Biochemist: The target is the N-terminal region of a YicC-like family protein.

Target sequence: MLRSMTGFGAGAAEGAGIAIRVELRAVNHRFLQAKVRLPGDLLALEGAVEAAIKERLTRGSISVTVRLEAAASSGGVQIDRELARRYADALMQLSGELGLEEGFDVSRLVSLPGVLQSGPLTADDDELRPLVMAALDQALAALISMRETEGAALAADLAVHAGALGEIRAKIAAASPEVVRRHQQTLHERVQALLGPERPVEERDLARELALIADRADVSEEISRLEMHLVQLDKLCAQGGAVGRKLDFLVQELLREVNTIGSKCNDAQIAHWVVDAKTHVERLREQVQNVE

Starting minibinder sequence: GMVRKDAVQLLRQAIKILLRLKDEGQDLTAQQIQELKEINQRIKDGLERFKRENPDPVHQPLVDLTEFIIGFIDHSFKDVGN

Predicted complex (target, then binder):
Amino acid sequence: MLRSMTGFGAGAAEGAGIAIRVELRAVNHRFLQAKVRLPGDLLALEGAVEAAIKERLTRGSISVTVRLEAAASSGGVQIDRELARRYADALMQLSGELGLEEGFDVSRLVSLPGVLQSGPLTADDDELRPLVMAALDQALAALISMRETEGAALAADLAVHAGALGEIRAKIAAASPEVVRRHQQTLHERVQALLGPERPVEERDLARELALIADRADVSEEISRLEMHLVQLDKLCAQGGAVGRKLDFLVQELLREVNTIGSKCNDAQIAHWVVDAKTHVERLREQVQNVE
Amino acid sequence: GMVRKDAVQLLRQAIKILLRLKDEGQDLTAQQIQELKEINQRIKDGLERFKRENPDPVHQPLVDLTEFIIGFIDHSFKDVGN
């Protein structure tokens, strides 16, 4: 199955009072690029997250968001009574020194830094890493599944244009022998008119050079190579996986053969088919740019 | 004569360009293609000068063949380069 470069994946894992959520968003990019957003508690895992992404994906710009939350089944909000007492004592001492009369209610103390806390985080790095990697693995599997679903549509689009190229190739192949014959005959006639019955002019060299032009109207090799490239393109689409770079190469080769046919044949009908073929090659190029 | 020799050289130059385009066209750089277009234009200009200076119908087959080859060159430029 072909894989697109775009997609989304999400994953979650829970353990030790902690919930980890991972979101992946992928957009088209020539190389693999990972932009990882980690909470402070998880910054040490950046390398492992990047490595896991590079192991499973080959192309695209991947935005990774990791969130760490207290699990719904774990501790709620706590008040640091010791710190609150220290703030209260310090503020009462300051008030006395300044000659102020000021009291505190609980709502003021709770608003001071550190007094109101989330429940204790009981997980250490050894517990956090498996949760992050499990959530990431789930998110990656979802992203890859979405890329493969979109890849099926891409494969169908590629097949349409590859089929059209095959039909154009067949038309060129059927027409080319007569085009070659007509050009050979026309050049021969014009050389004979030039040389005339009475006075040849450098006849051996000039006639030989013009015969070389007529021989170069033969595009049999290009037609055969075009067919081989189309067979290989179909083969890669059936194989699937991350074949986008190989498809990029084949599209360039398709264009090379189509251009050579155009430059060699010098025929109005074949020129029209070459223009049509180039349109299909450009459509292939556009679609292949979305293939991983 | 010398006049005819000049026109035959224009034809030989045109043949050389066309063979190069057919053999190497996909490997030519944009600069090389532009240089070939400039040479082709000089051939066209030279042929027009020859026609103006030599109206004798005896030269018409040479002029016709050279124009025919120039037409192939112009056509080939549409499909060369990367």

Structural biologist: All the structures and effects we discuss come from computation, with none measured by experiment.

Biochemist: The first round is Arg12Pro, in the binder's first helix. What happens?

Structural biologist: It gives a far poorer predicted binder. Arg12 forms a salt bridge with the target's Glu209, whereas the proline variant cannot be placed reliably on the target. Proline removes the positive charge and tends to disrupt helices, so either could contribute. The starting design remains the parent, the best so far, on which the next replacement is made.

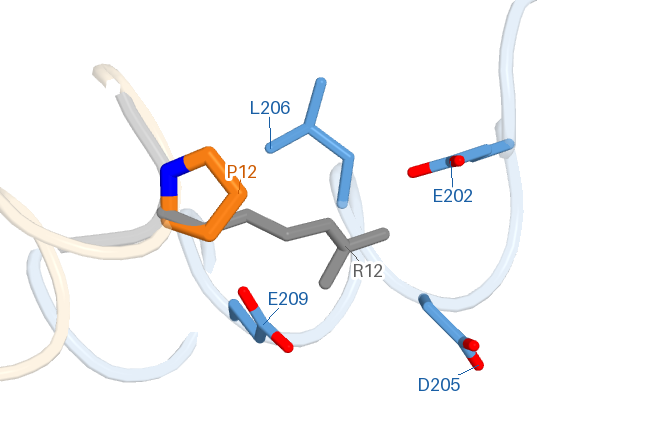
Arg12Pro laid onto the parent's pose, with the old side chain in gray, the new one in orange, and target residues Glu202, Asp205, Leu206 and Glu209 in blue. Each close-up shows one of several predicted models, with close polar atoms joined by dashes; some don't hold up in repeat predictions, and the text doesn't count them.

Biochemist: What about Leu62Ala, in the binder's third helix?

Structural biologist: That is a much poorer predicted binder than the parent. Leu62 rests against the target's Leu194, and with alanine no dependable binding arrangement emerges. A methyl group is probably too short to maintain that hydrophobic contact, so Leu62 stays.

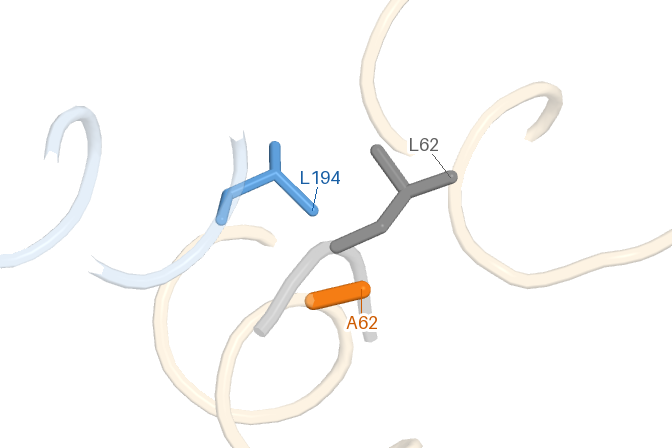
Leu62Ala beside the target's Leu194.

Biochemist: How does Phe72Asn, also in the third helix, compare?

Structural biologist: It makes a far better predicted binder. Phe72 lies against the target's His183, Ile213 and Asn266, while the smaller asparagine only grazes His183 and Asn266. The new contacts appear nearby: binder Phe68 now meets His183, and binder His75 gains hydrogen bonds to the target's Asn266 and the backbone of Cys265. My inference is that the bulky ring crowds a partly polar spot, and asparagine lets its neighbors settle in. This variant becomes the parent.

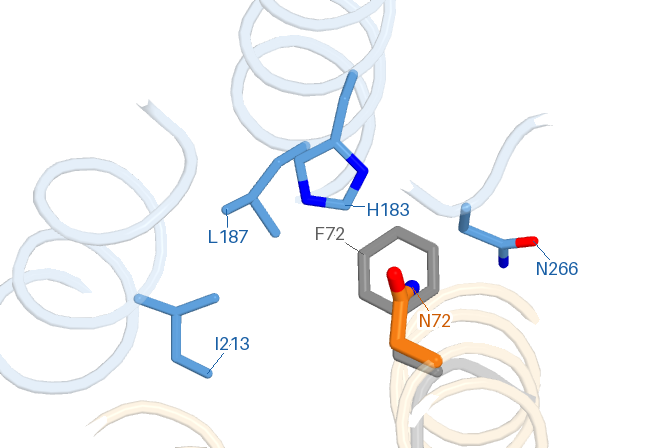
Phe72Asn among target residues His183, Leu187, Ile213 and Asn266.

Biochemist: With Asn72 in place, what does Val8Ala do in the first helix?

Structural biologist: The result is a far poorer predicted binder. In the parent, Val8 sits against the target's Glu203, but the alanine variant has no trustworthy placement. Even glutamate offers a short nonpolar stretch to pack against, and valine's branches may cover it in a way alanine cannot. Valine is retained.

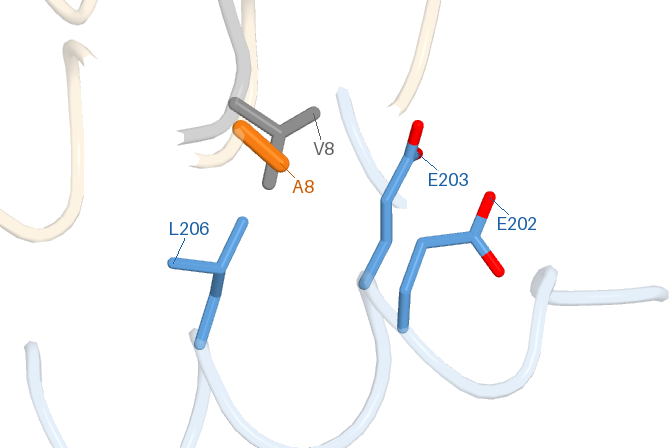
Val8Ala laid onto the parent's pose, near target residues Glu202, Glu203 and Leu206.

Biochemist: And Asp79Pro, toward the end of the third helix?

Structural biologist: This too is a much poorer predicted binder. Asp79 contacts the target's Asn259, Gly262 and Ser263 and forms a salt bridge with Lys278, while proline holds no consistent contact. Binder Ser76 also loses its hydrogen bond to the Ser263 backbone, binder Ile15 leaves target Glu209, and binder Arg4 comes near the similarly charged target Arg199. Such scattered changes suggest that proline distorts the helix and shifts the binder. The parent is unchanged.

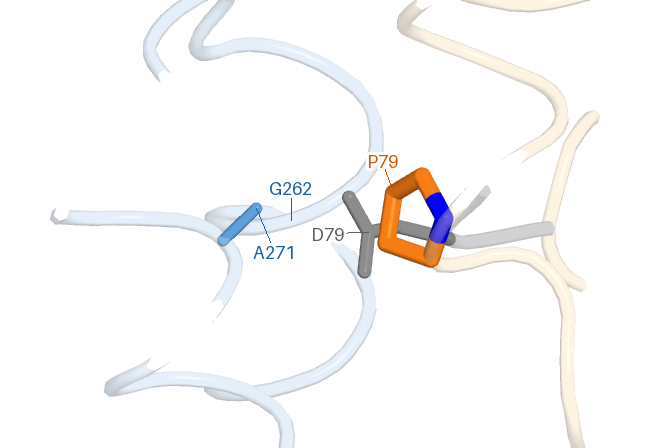
Asp79Pro with the parent laid onto the new pose, near the target's Gly262 and Ala271.

Biochemist: One helical turn earlier, what comes of Ser76Ala?

Structural biologist: As a predicted binder, it is about level with the parent. Ser76 hydrogen-bonds to both the backbone and side chain of the target's Ser263, and alanine simply nestles against that residue. Those bonds may add little overall, since polar groups must give up water to form them. With no clear gain, serine stays.

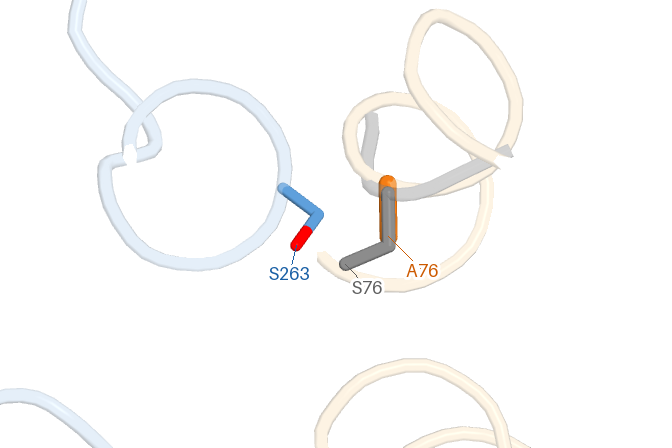
Ser76Ala next to the target's Ser263.

Biochemist: The next round puts Leu11Val in the first helix. How does it fare?

Structural biologist: Valine makes it a poorer predicted binder. Both side chains touch the target's Leu206, but the variant loses the contact between binder Val8 and target Glu203. Valine is shorter and less favorable in helices, which may loosen the fit along this stretch. Leu11 is kept.

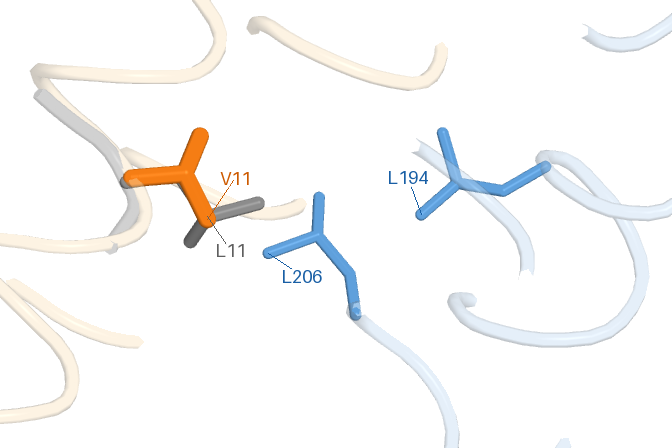
Leu11Val with target residues Leu194 and Leu206.

Biochemist: What is the effect of His75Met in the third helix?

Structural biologist: A poorer predicted binder results. His75 packs against the target's Cys265 and Asn266 and hydrogen-bonds to Asn266 and the backbones of Gly262 and Cys265. Methionine lies against Asn266 and Asp267, and binder Asn72 gains packing with Asn266, but the histidine's hydrogen bonds are gone. Where this target helix gives way to a loop, the exposed polar groups seem to prefer a hydrogen-bonding partner. His75 remains.

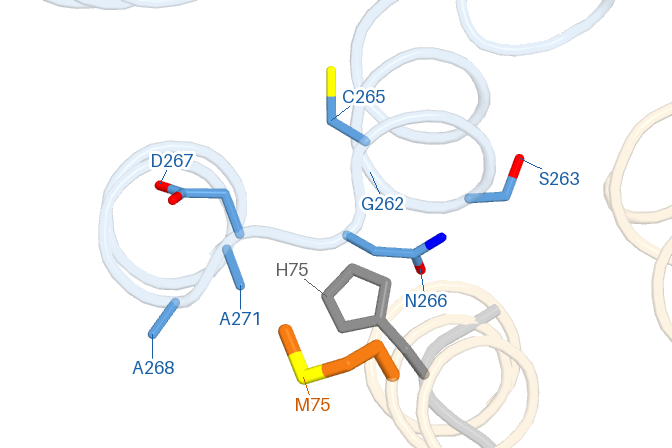
His75Met beside target residues including Gly262, Cys265, Asn266 and Asp267.

Biochemist: How about Asp23Leu, in the first helix?

Structural biologist: Compared with the parent, it is a poorer predicted binder. Asp23 both touches the target's Arg216 and forms a salt bridge with it, and leucine preserves only the touch. Binder Leu19 also loses contact with Arg216, binder Ile15 parts from target Glu209, and binder Arg4 approaches the positive target Arg199. The charge pair probably helps position the helix, and Asp23 stays.

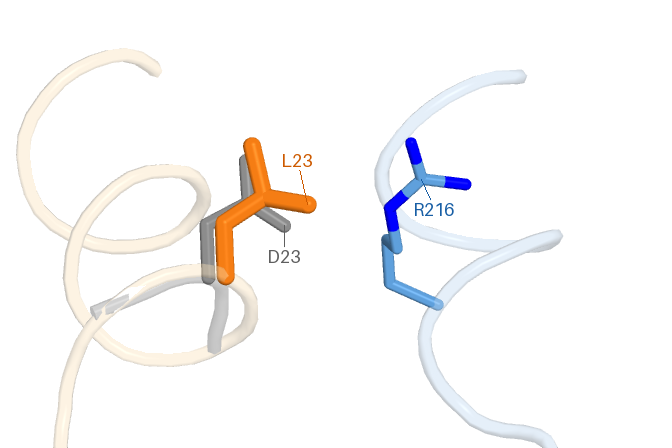
Asp23Leu facing the target's Arg216.

Biochemist: Returning to binder position 12, what does Arg12Asn give?

Structural biologist: It gives a far poorer predicted binder. In this parent, Arg12 pairs with the target's Glu209, lies along Leu206 and hydrogen-bonds to the Glu202 backbone. With asparagine, the binder's position is uncertain. Although polar, asparagine may be too small to cover Leu206 and reach Glu209, and it is not carried forward.

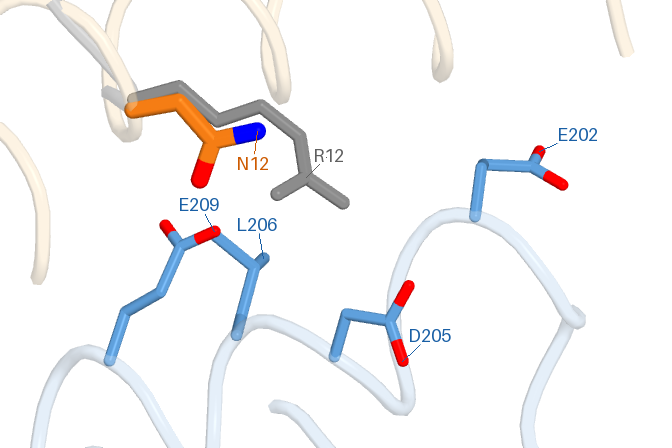
Arg12Asn laid onto the parent's pose, with target residues Glu202, Asp205, Leu206 and Glu209.

Biochemist: Phe68His exchanges one ring for another in the third helix. What follows?

Structural biologist: The variant is a much poorer predicted binder. Phe68 fits against the target's His183, Thr186, Leu187 and Arg190, while histidine yields no convincing complex. This patch of target helix probably needs the larger, more hydrophobic ring, so the parent keeps phenylalanine.

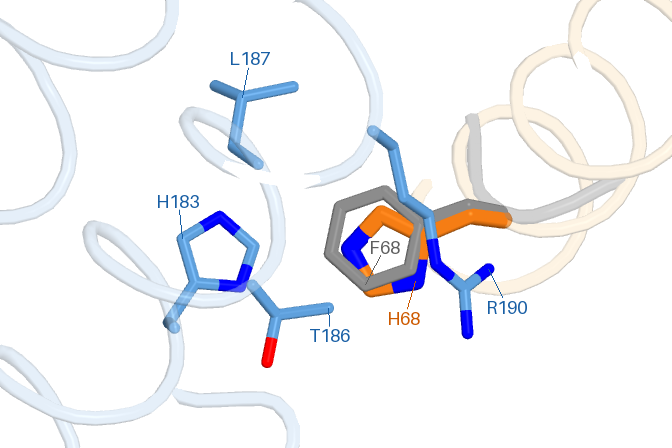
Phe68His laid onto the parent's pose, against target residues His183, Thr186, Leu187 and Arg190.

Biochemist: And Arg12Val, back in the first helix?

Structural biologist: That replacement also leaves a far poorer predicted binder, with no reliable placement from which to read new contacts. Valine's side chain cannot reproduce arginine's polar bonds to the target's Glu209 and Glu202, and it has less reach toward Leu206. A short hydrophobic group appears insufficient here, and Arg12 stays.

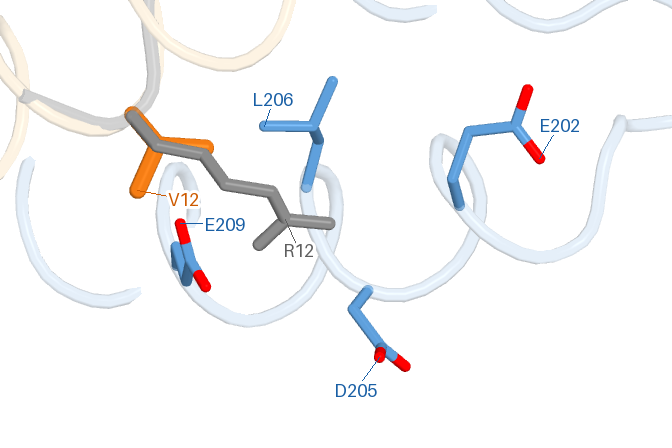
Arg12Val laid onto the parent's pose, near target residues Glu202, Asp205, Leu206 and Glu209.

Biochemist: Farther along that helix, how does Leu19Gln turn out?

Structural biologist: With glutamine, the design is a much poorer predicted binder. Leu19 lies against the target's Leu212, Ile213 and Arg216, but the variant finds no well-defined binding position. Burying a polar amide against that largely hydrophobic surface is probably costly. Leucine is retained.

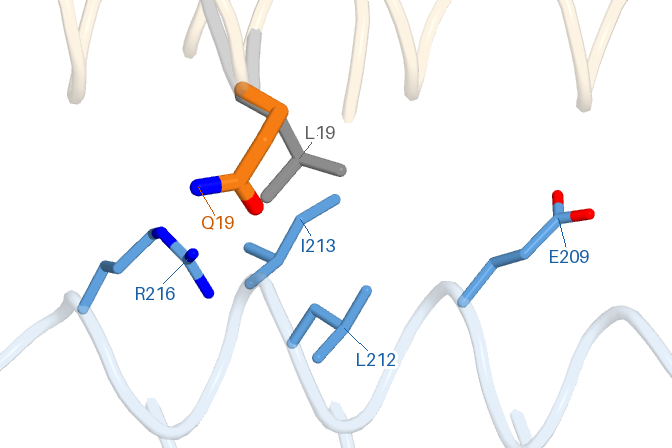
Leu19Gln laid onto the parent's pose, with target residues Glu209, Leu212, Ile213 and Arg216.

Biochemist: What happens with Leu11Phe, a larger side chain in the same helix?

Structural biologist: It comes out as a far poorer predicted binder. The ring keeps leucine's contact with the target's Leu206 and adds Leu210. However, binder Val8 and Ile15 lose their contacts with target Glu203 and Glu209, respectively, and binder Arg12 loses its hydrogen bond to the target's Glu202 backbone. The ring may wedge the helices apart. Together with the valine result, this suggests a site suited to leucine's size and shape, and Leu11 stays.

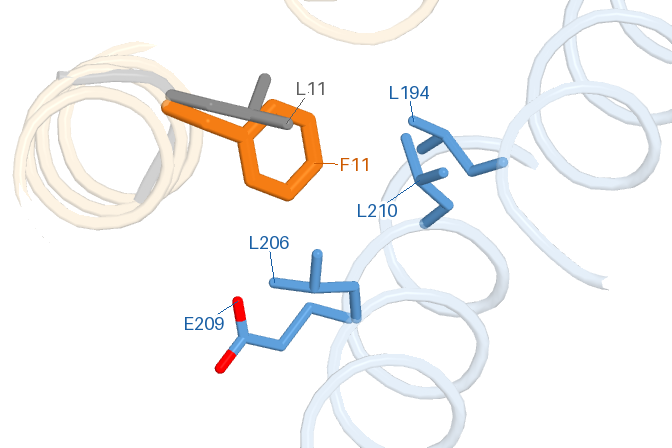
Leu11Phe among target residues Leu194, Leu206, Glu209 and Leu210.

Biochemist: What does Asp79Phe do in the third helix?

Structural biologist: It produces a better predicted binder. Phenylalanine gives up the salt bridge to the target's Lys278, keeps the contacts with Asn259, Gly262 and Ser263, and reaches Ala271 and Val274. Binder Asn82 also gains a hydrogen bond to Asn259. The added hydrophobic packing seems to outweigh the lost charge pair, which suggests that proline's trouble here goes beyond losing the charge. This variant is the new parent.

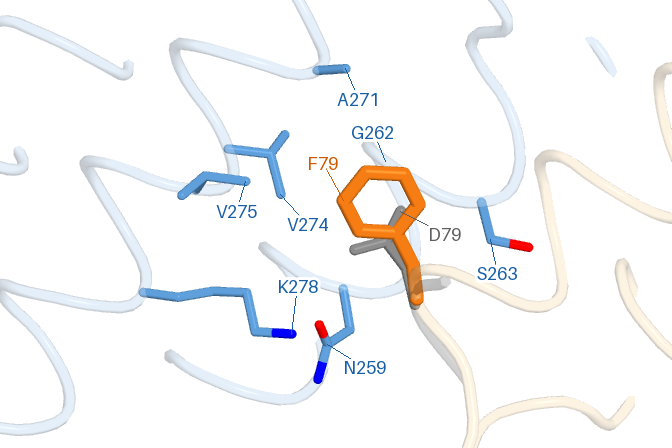
Asp79Phe with target residues including Asn259, Gly262, Ser263, Ala271, Val274 and Lys278.

Biochemist: On that parent, how does Arg12His in the first helix compare?

Structural biologist: The two are roughly equal as predicted binders. Histidine still touches the target's Leu206 and replaces the salt bridge to Glu209 with a hydrogen bond. The bond to the Glu202 backbone disappears, as does one the parent makes between binder Asn72 and target His183. Engaging both Leu206 and Glu209 may matter more than a full positive charge, although Phe79, absent in the other rounds at this position, could also cushion the change. The parent keeps Arg12.

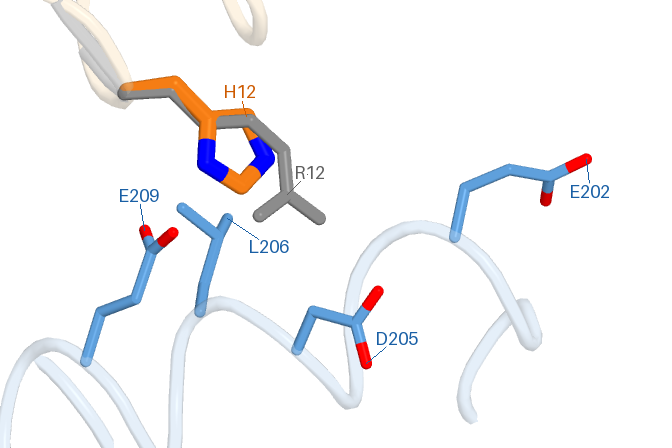
Arg12His beside target residues Glu202, Asp205, Leu206 and Glu209.

Biochemist: Which design is best overall?

Structural biologist: The one carrying Phe72Asn and Asp79Phe. It is a far better predicted binder than the starting design, and its interface is modelled with confidence.

Final sequence: GMVRKDAVQLLRQAIKILLRLKDEGQDLTAQQIQELKEINQRIKDGLERFKRENPDPVHQPLVDLTEFIIGNIDHSFKFVGN

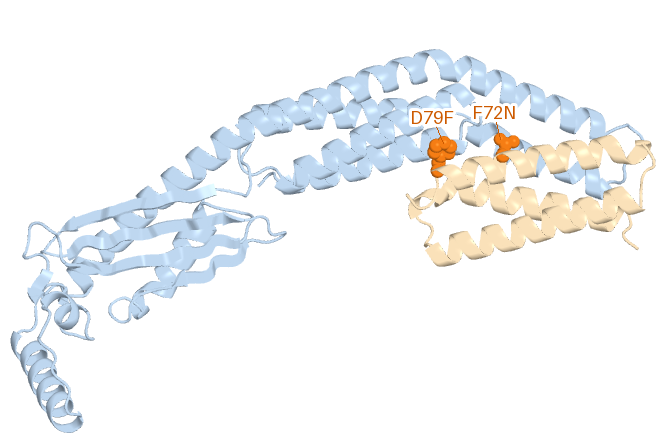
The whole final complex, with the target in pale blue, the binder in pale orange, and the Phe72Asn and Asp79Phe side chains as orange spheres.

Biochemist: So what does this target want from a binder?

Structural biologist: The predictions favor hydrophobic packing from the binder's first and third helices, bordered by matched polar groups. On the first helix, Val8, Leu11, Ile15 and Leu19 follow the target helix from Glu203 to Arg216. Binder position 23 favors aspartate opposite Arg216, and position 12 suits a residue that meets both Leu206 and Glu209, as arginine and histidine do.

On the third helix, the predictions favor Leu62 against target Leu194, Phe68 against the patch around target Leu187, and Phe79 reaching target Ala271 and Val274. Between the phenylalanines, they prefer a small polar Asn72 and a hydrogen-bonding His75 facing the target's loop at Asn266, while binder position 76 accepts serine or alanine.

They disfavor proline in these helices, shorter side chains at binder positions 8, 11 and 62, asparagine or valine at 12, polar replacements at 19 and 68, nonpolar ones at 23 and 75, and bulky rings at 11 and 72.